Single-residue swaps in a minibinder for a thioredoxin-like fold domain

The most distinctive residue of this site is a leucine on the target's surface, carried on a helix and flanked by a valine and an asparagine. The target is a thioredoxin-like fold domain-containing protein from Geomicrobium, and the sequence used may be only one domain of it. The binder is an 81-residue minibinder. Structures and outcomes alike were computed, not measured: they rest on a model's own judgement of the interface, and whether any of these designs really binds is unknown.

Target sequence: MIAELSEQQFNEYERGYVLVVSPFCYTCQIAERFVYEASKVCGIEGSVYKINLQLTKHVAEKEQIMSVPTLLYKDGEHRERLVTMKSVLNVVHWMSAREEEH
Starting binder sequence: QKRHISRRIGLNLVAWIMKKHRADGEMEKVAALFRELLRLQSQGHRHRRRAREIIGEIRALLPDLAPGPRADFAEKLDIVA

Modelled complex:
Amino acid sequence: MIAELSEQQFNEYERGYVLVVSPFCYTCQIAERFVYEASKVCGIEGSVYKINLQLTKHVAEKEQIMSVPTLLYKDGEHRERLVTMKSVLNVVHWMSAREEEH
Amino acid sequence: QKRHISRRIGLNLVAWIMKKHRADGEMEKVAALFRELLRLQSQGHRHRRRAREIIGEIRALLPDLAPGPRADFAEKLDIVA
Repeated sequence: MIAELSEQQFNEYERGYVLVVSPFCYTCQIAERFVYEASKVCGIEGSVYKINLQLTKHVAEKEQIMSVPTLLYKDGEHRERLVTMKSVLNVVHWMSAREEEH
Repeated sequence: QKRHISRRIGLNLVAWIMKKHRADGEMEKVAALFRELLRLQSQGHRHRRRAREIIGEIRALLPDLAPGPRADFAEKLDIVA
């Protein structure tokens, strides 16, 4: 559904969205569906990826990821994050604000 | 403070709601009003009175919808109103 990045690919990813997930995380499965559908509504499917926290622990430490799921927006060194994804519409609203501001 | 979604994204969201639920005549009435509201809002503040009327019409129709589409359209209204 959403393509997974390696740690190196995350470090090279300059601008867009990364959903931080963990295995065996029910709320992460729900969040991935919300993020996937929202990316289609916003027309930004090519700007959305995910990372597996257990396979990218250096990234989790560097980015100070405190919980999963977390939707991270990165633009160079700039970061914004959404930790509560209640609905597809909620994620659409959040993503569209990033797209309008940047 | 609520932000306006771009007309393109707003229309895509209406289409997403219609596809998610089996659309019927009552949903189409509400969708048509949202499409007109988005059109007017894209023109700035020139149509504030008509936009408020459309918002009221949408609110009046929401109870006629099944709970699923009612919730989705109600959430969309909260975003754009």

The leucine is Leu89 of the target. In the starting model it was covered by the binder's helix 1, through Leu13 and Trp16, and by its helix 4, through Glu75 and Ile79. Trp16 also hydrogen bonded to the target's Glu37, Glu75 to Ser87, and the side chain of Asn12 to the backbone of Val41. Ile9 lay against Cys42 and Ser96. Each round tested a swap on the best design so far, and the swap was kept only if the new design ranked higher.

The first round changed arginine 3 to glutamate, in the loop ahead of the binder's helix 1. The predicted effect was strongly positive, and the swap was carried forward. Arg3 had made only slight contact with the target's His93, and Glu3 made no steady contact at all. Elsewhere, the binder's Ser6 came to rest against Glu100 and Leu13 reached Val92. Those small gains may have helped, but the contacts of residue 3 itself do not explain so large a change.

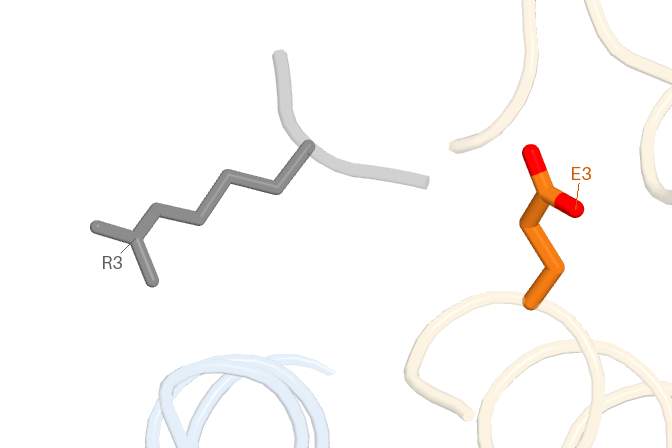
Close-up of arginine 3 to glutamate, with the old side chain in gray and the new one in orange; no target residue is close enough to be drawn. Only one of the repeated predictions is pictured each time, with dashes for its possible hydrogen bonds; the text follows the consensus of the predictions, so the two can differ.

The next round took lysine 76 to phenylalanine, on helix 4 of the binder, next to Glu75. The new design ranked far higher and became the best design so far. Both side chains only grazed the target's Leu89, but Ile79 now lay firmly against that leucine, while Lys2 and Ser6 lost their contacts with Glu100. A plausible reason is that an aromatic, uncharged side chain suits the greasy surroundings of Leu89 better than a charged one.

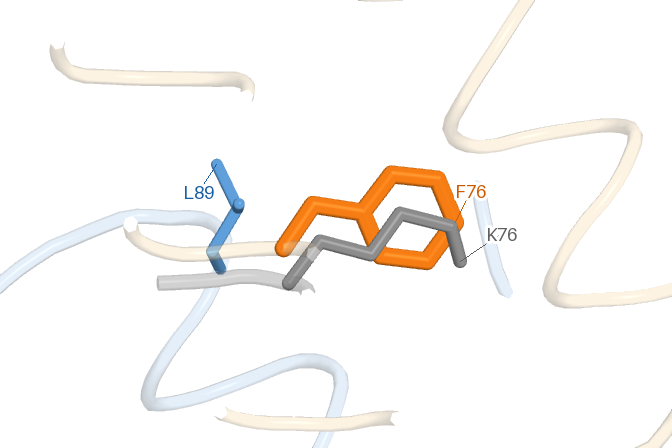
Close-up of lysine 76 to phenylalanine, with the target's Leu89 drawn.

Isoleucine 9 to methionine came next, on helix 1 of the binder. The modelled interaction got weaker, so Ile9 stayed. Met9 still rested against the target's Cys42 and Ser96, just as Ile9 had. Glu3 gained a hydrogen bond from its backbone to His93, and Ser6 touched Glu100, but Trp16 lost its hydrogen bond to Glu37. That loss may account for the lower rank, since the contacts at position 9 were unchanged.

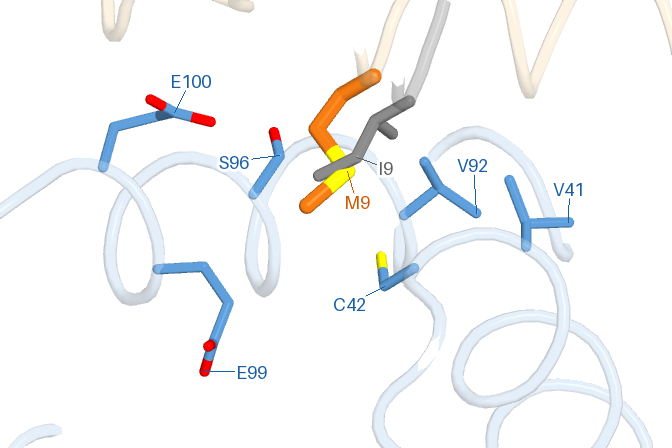
Close-up of isoleucine 9 to methionine, with Val41, Cys42, Val92, Ser96, Glu99 and Glu100 of the target drawn.

Asparagine 12 to phenylalanine was tested one turn further along the same helix. This design ranked far lower and was dropped. The side chain of Asn12 had hydrogen bonded to the backbone of the target's Val41 and lain against that residue; Phe12 kept only a glancing contact. The hydrogen bond between Trp16 and Glu37 disappeared as well. The likely reason is that phenylalanine's side chain has no polar group with which to replace the lost bond to Val41.

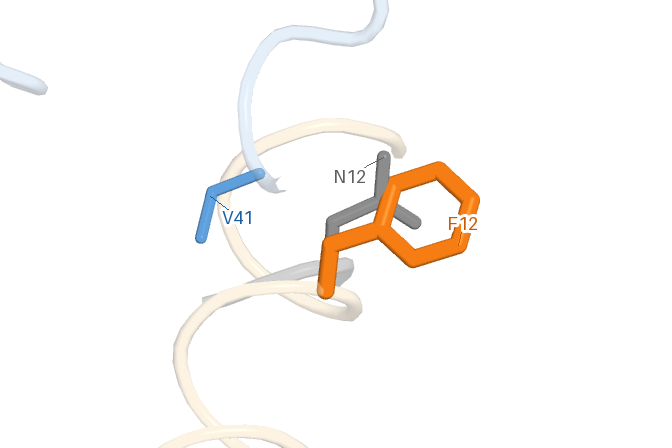
Close-up of asparagine 12 to phenylalanine, with the target's Val41 drawn.

On the binder's helix 4, glutamate 75 was changed to aspartate, which keeps the negative charge on a shorter side chain. The predicted effect was negative. Glu75 had hydrogen bonded to the target's Ser87 and rested against Leu89, whereas Asp75 lost the bond and merely grazed the leucine. Glu3 also ended up near the like-charged Glu100. The shorter side chain probably could not maintain both contacts, so Glu75 remained in the best design so far.

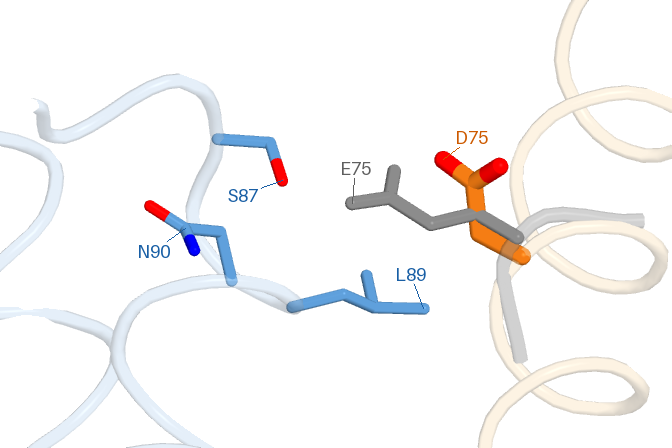
Close-up of glutamate 75 to aspartate, with Ser87, Leu89 and Asn90 of the target drawn.

Attention returned to the loop with glutamate 3 to serine, a small, uncharged replacement. The rank hardly moved, and Glu3 was retained. Glu3 had made slight contact with the target's His93 and Ala97; Ser3 made slight contact with His93 alone. With so little resting on this side chain in either model, its charge and size probably mattered little here.

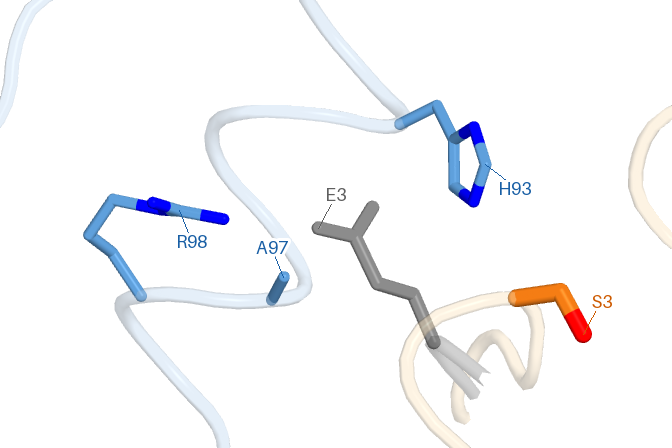
Close-up of glutamate 3 to serine, with His93, Ala97 and Arg98 of the target drawn.

One residue along the loop, histidine 4 was replaced by lysine. The modelled interaction was essentially unchanged, and the swap was not carried forward. Both side chains sat at the fringe of the target's Glu100, touching it only lightly. A positive charge near an acidic residue might be expected to help, but no salt bridge formed in the model, which fits the flat result.

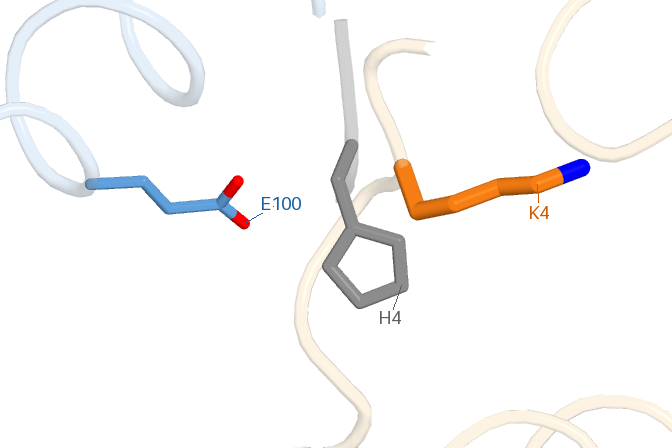
Close-up of histidine 4 to lysine, with the target's Glu100 drawn.

Glutamate 3 to histidine put a ring at the loop position already tested with serine. Again there was no meaningful change in rank, and Glu3 stayed. The contacts did change: His3 hydrogen bonded through its backbone to the target's His93 and lay against Ala97, while Ser6 gained a hydrogen bond to Glu100. The contacts do not show why these additions earned nothing.

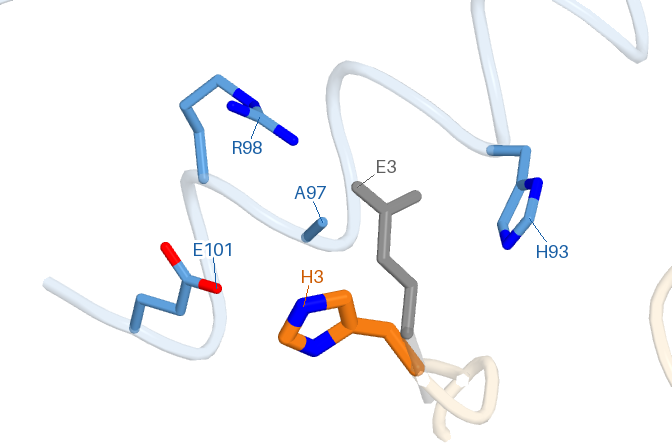
Close-up of glutamate 3 to histidine, with His93, Ala97, Arg98 and Glu101 of the target drawn.

Another round at position 75 cut glutamate 75 back to alanine. The design ranked lower than the best design so far. Ala75 could not hydrogen bond to the target's Ser87 through its side chain, and it only skimmed Leu89. Ile79, further along the same binder helix, also lost its contact with Leu89. The result suggests that the polar, longer side chain of Glu75 was doing useful work.

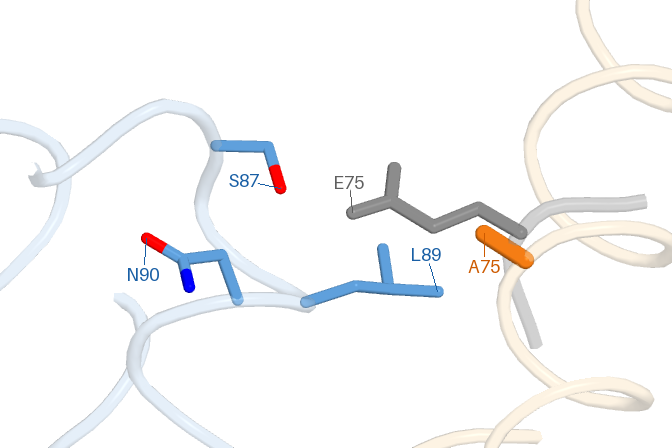
Close-up of glutamate 75 to alanine, with Ser87, Leu89 and Asn90 of the target drawn.

Glutamate 75 to lysine then kept a long side chain but reversed its charge. The predicted effect was strongly negative, and the swap was rejected. Lys75 still lay against the target's Leu89, so that contact survived, but the hydrogen bond to Ser87 was gone. Because this design fared worse than the one with alanine, a positive charge here may be harmful in itself, beyond the loss of the bond.

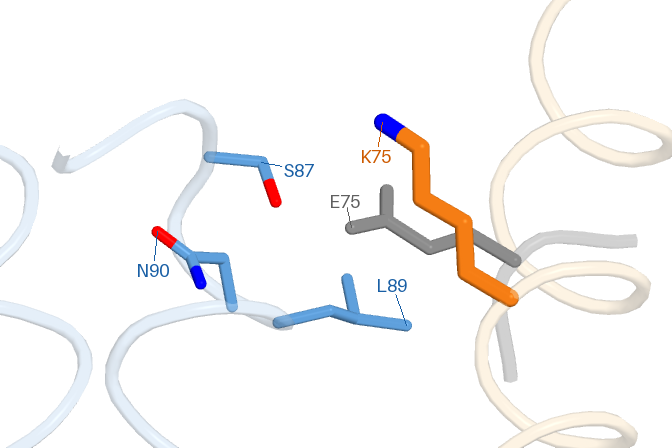
Close-up of glutamate 75 to lysine, with Ser87, Leu89 and Asn90 of the target drawn.

On helix 1, tryptophan 16 was changed to asparagine. The modelled interaction became much weaker, and Trp16 was kept. The tryptophan had hydrogen bonded to the target's Glu37 while covering Val41, Val88 and Leu89. Asn16 touched only Val41. A small polar side chain probably cannot cover the greasy surface that the large aromatic one had filled.

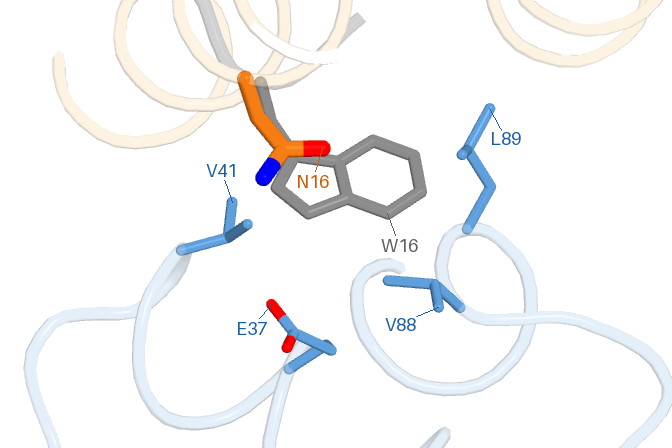
Close-up of tryptophan 16 to asparagine, with Glu37, Val41, Val88 and Leu89 of the target drawn.

Near the end of the binder's helix 4, isoleucine 79 was swapped for asparagine. This version ranked lower. Ile79 had rested against both Leu89 and His93 of the target; Asn79 kept the histidine but lost the leucine. The binder's Ile5 picked up a contact with His93, which did not make up the difference. A polar side chain is likely a poor partner for Leu89, and Ile79 stayed in place.

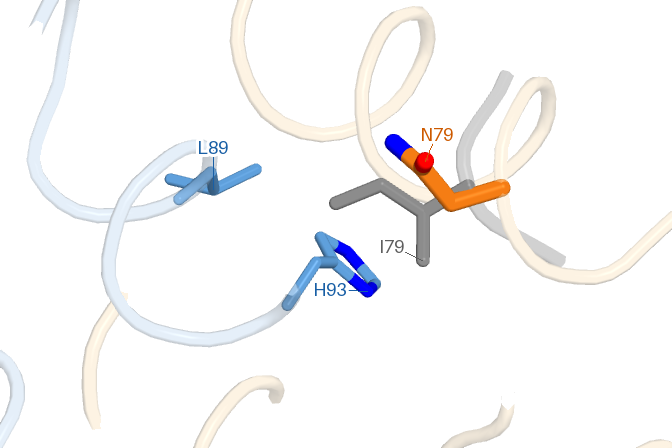
Close-up of isoleucine 79 to asparagine, with Leu89 and His93 of the target drawn.

A milder change at the same place, isoleucine 79 to valine, kept the side chain greasy and branched but made it smaller. Here too the predicted effect was negative. Val79 still lay against the target's His93 but no longer reached Leu89, the same loss seen with asparagine. Size therefore seems to matter at this position as well as greasiness, and the best design so far was left unchanged.

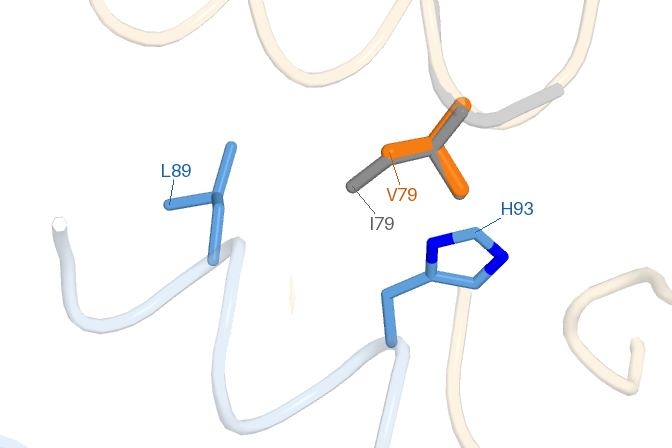
Close-up of isoleucine 79 to valine, with Leu89 and His93 of the target drawn.

Histidine 4 to asparagine revisited the binder's loop. The new design ranked level with the old, and His4 was retained. The histidine's slight contact with the target's Glu100 vanished, and Asn4 settled on nothing in particular. Losing so marginal a contact would be expected to cost little.

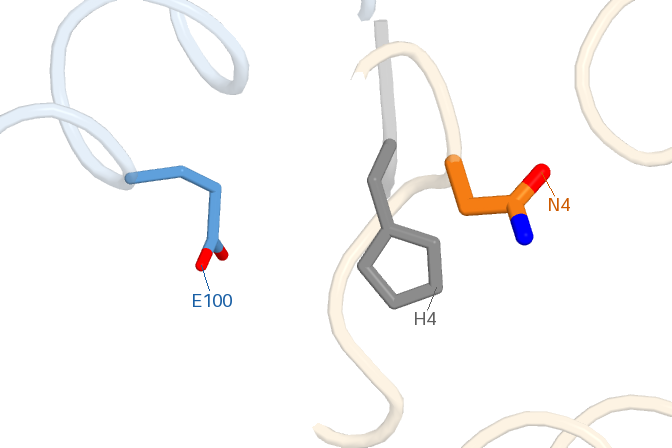
Close-up of histidine 4 to asparagine, with the target's Glu100 drawn.

Leucine 13 to glutamine placed a polar side chain in the middle of the helix 1 contact. The modelled interaction weakened, and the swap was dropped. Leu13 had lain against Val41 and Leu89 of the target; Gln13 kept Leu89 but lost Val41. Trp16 lost its own contact with Leu89, while Ile5 gained one with His93. Glutamine's polarity is probably a poor match for the target's greasy valine and leucine.

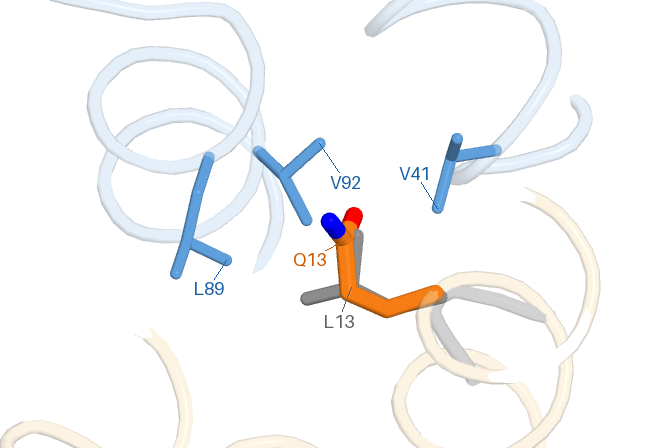
Close-up of leucine 13 to glutamine, with Val41, Leu89 and Val92 of the target drawn.

Glutamate 3 to arginine restored the starting residue at this loop position, now with Phe76 present. The outcome was neutral, and Glu3 stayed. Arg3 rested against the target's Ala97 and formed a salt bridge with Glu101, but it also sat close to the like-charged Arg98. The attraction and the repulsion may have roughly cancelled. The large benefit first seen on replacing Arg3 was thus not mirrored by a loss when arginine came back.

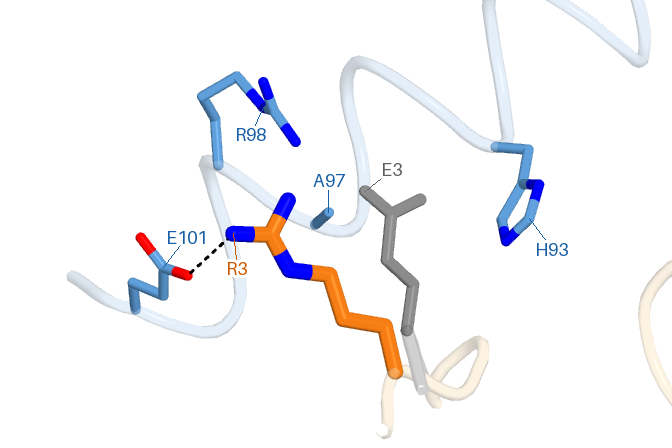
Close-up of glutamate 3 to arginine, with His93, Ala97, Arg98 and Glu101 of the target drawn.

Isoleucine 5 to methionine exchanged one greasy loop side chain for another, more flexible one. The rank was practically the same, and Ile5 was kept. Ile5 had brushed Val92, Ser96 and Glu100 of the target; Met5 brushed Val92, His93 and Ser96. One set of light contacts replaced another, which is consistent with the lack of any effect.

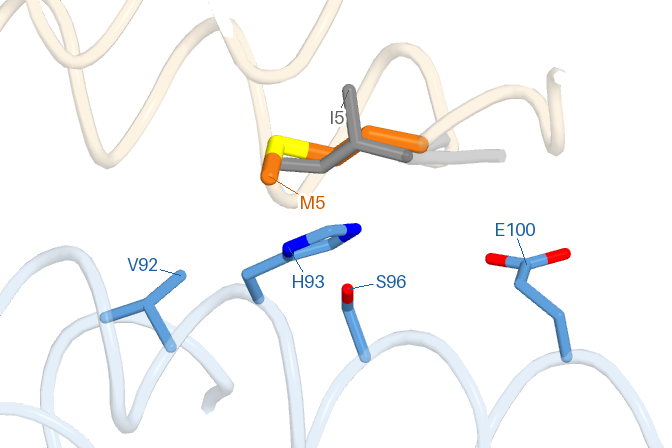
Close-up of isoleucine 5 to methionine, with Val92, His93, Ser96 and Glu100 of the target drawn.

Glutamate 75 to tyrosine tested a large aromatic side chain on helix 4. The design ranked lower, and Glu75 was retained. Tyr75 lay against Leu89 and Asn90 of the target but did not keep the hydrogen bond to Ser87. Asp72 gained a contact with Leu89 and Ser6 a hydrogen bond to Glu100, while Ile79 lost Leu89. The bulky ring may have displaced Ile79 from the leucine, at a net cost.

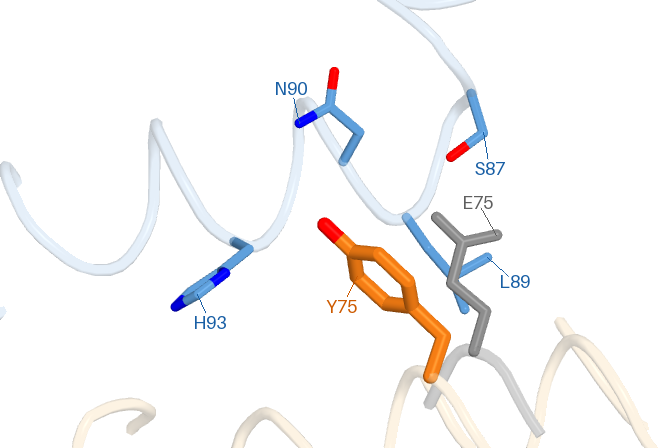
Close-up of glutamate 75 to tyrosine, with Ser87, Leu89, Asn90 and His93 of the target drawn.

The overall best was therefore the design carrying glutamate at position 3 and phenylalanine at position 76, which ranked far higher than the start.

Final binder sequence: QKEHISRRIGLNLVAWIMKKHRADGEMEKVAALFRELLRLQSQGHRHRRRAREIIGEIRALLPDLAPGPRADFAEFLDIVA

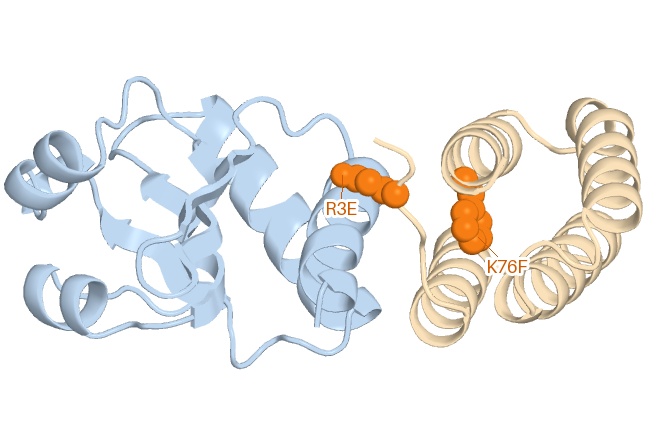
The whole final complex, with the target in pale blue, the binder in pale orange, and the side chains that differ from the start shown as orange spheres.

What the predictions favored was a binder that covers Leu89 from two helices and anchors its edges with a few well-placed polar contacts. On helix 1, position 16 favored a large aromatic that covers Val41, Val88 and Leu89 and hydrogen bonds to Glu37; the small polar asparagine fared far worse. Position 13 favored greasy leucine over polar glutamine. Position 12 favored asparagine, whose side chain bonds to the backbone of Val41, over phenylalanine, and position 9 favored isoleucine over methionine against Cys42 and Ser96. Each of these rests on a single alternative.

On helix 4, the evidence was broader. Position 75 favored glutamate over every replacement tried: shorter, uncharged, aromatic or positively charged, with lysine the worst. Only glutamate kept the hydrogen bond to Ser87. Position 79 favored isoleucine, since both valine and asparagine lost Leu89. Phenylalanine was strongly preferred to lysine at position 76, although its own contact with the target was slight.

The loop was far more tolerant. Swaps at positions 4 and 5 changed little, and with Phe76 in place, glutamate, serine, histidine and arginine at position 3 all ranked about the same. The early gain from Glu3 may therefore have depended on Lys76 still being present. Ser6 hydrogen bonded through its backbone to Glu100 in the final model, but its contacts with that residue came and went between models, so they are a less certain guide. For this target, the predictions advise against polar or undersized side chains facing Leu89, against a positive charge facing Ser87, and against giving up the hydrogen bonds to Glu37, Val41 and Ser87 for extra bulk.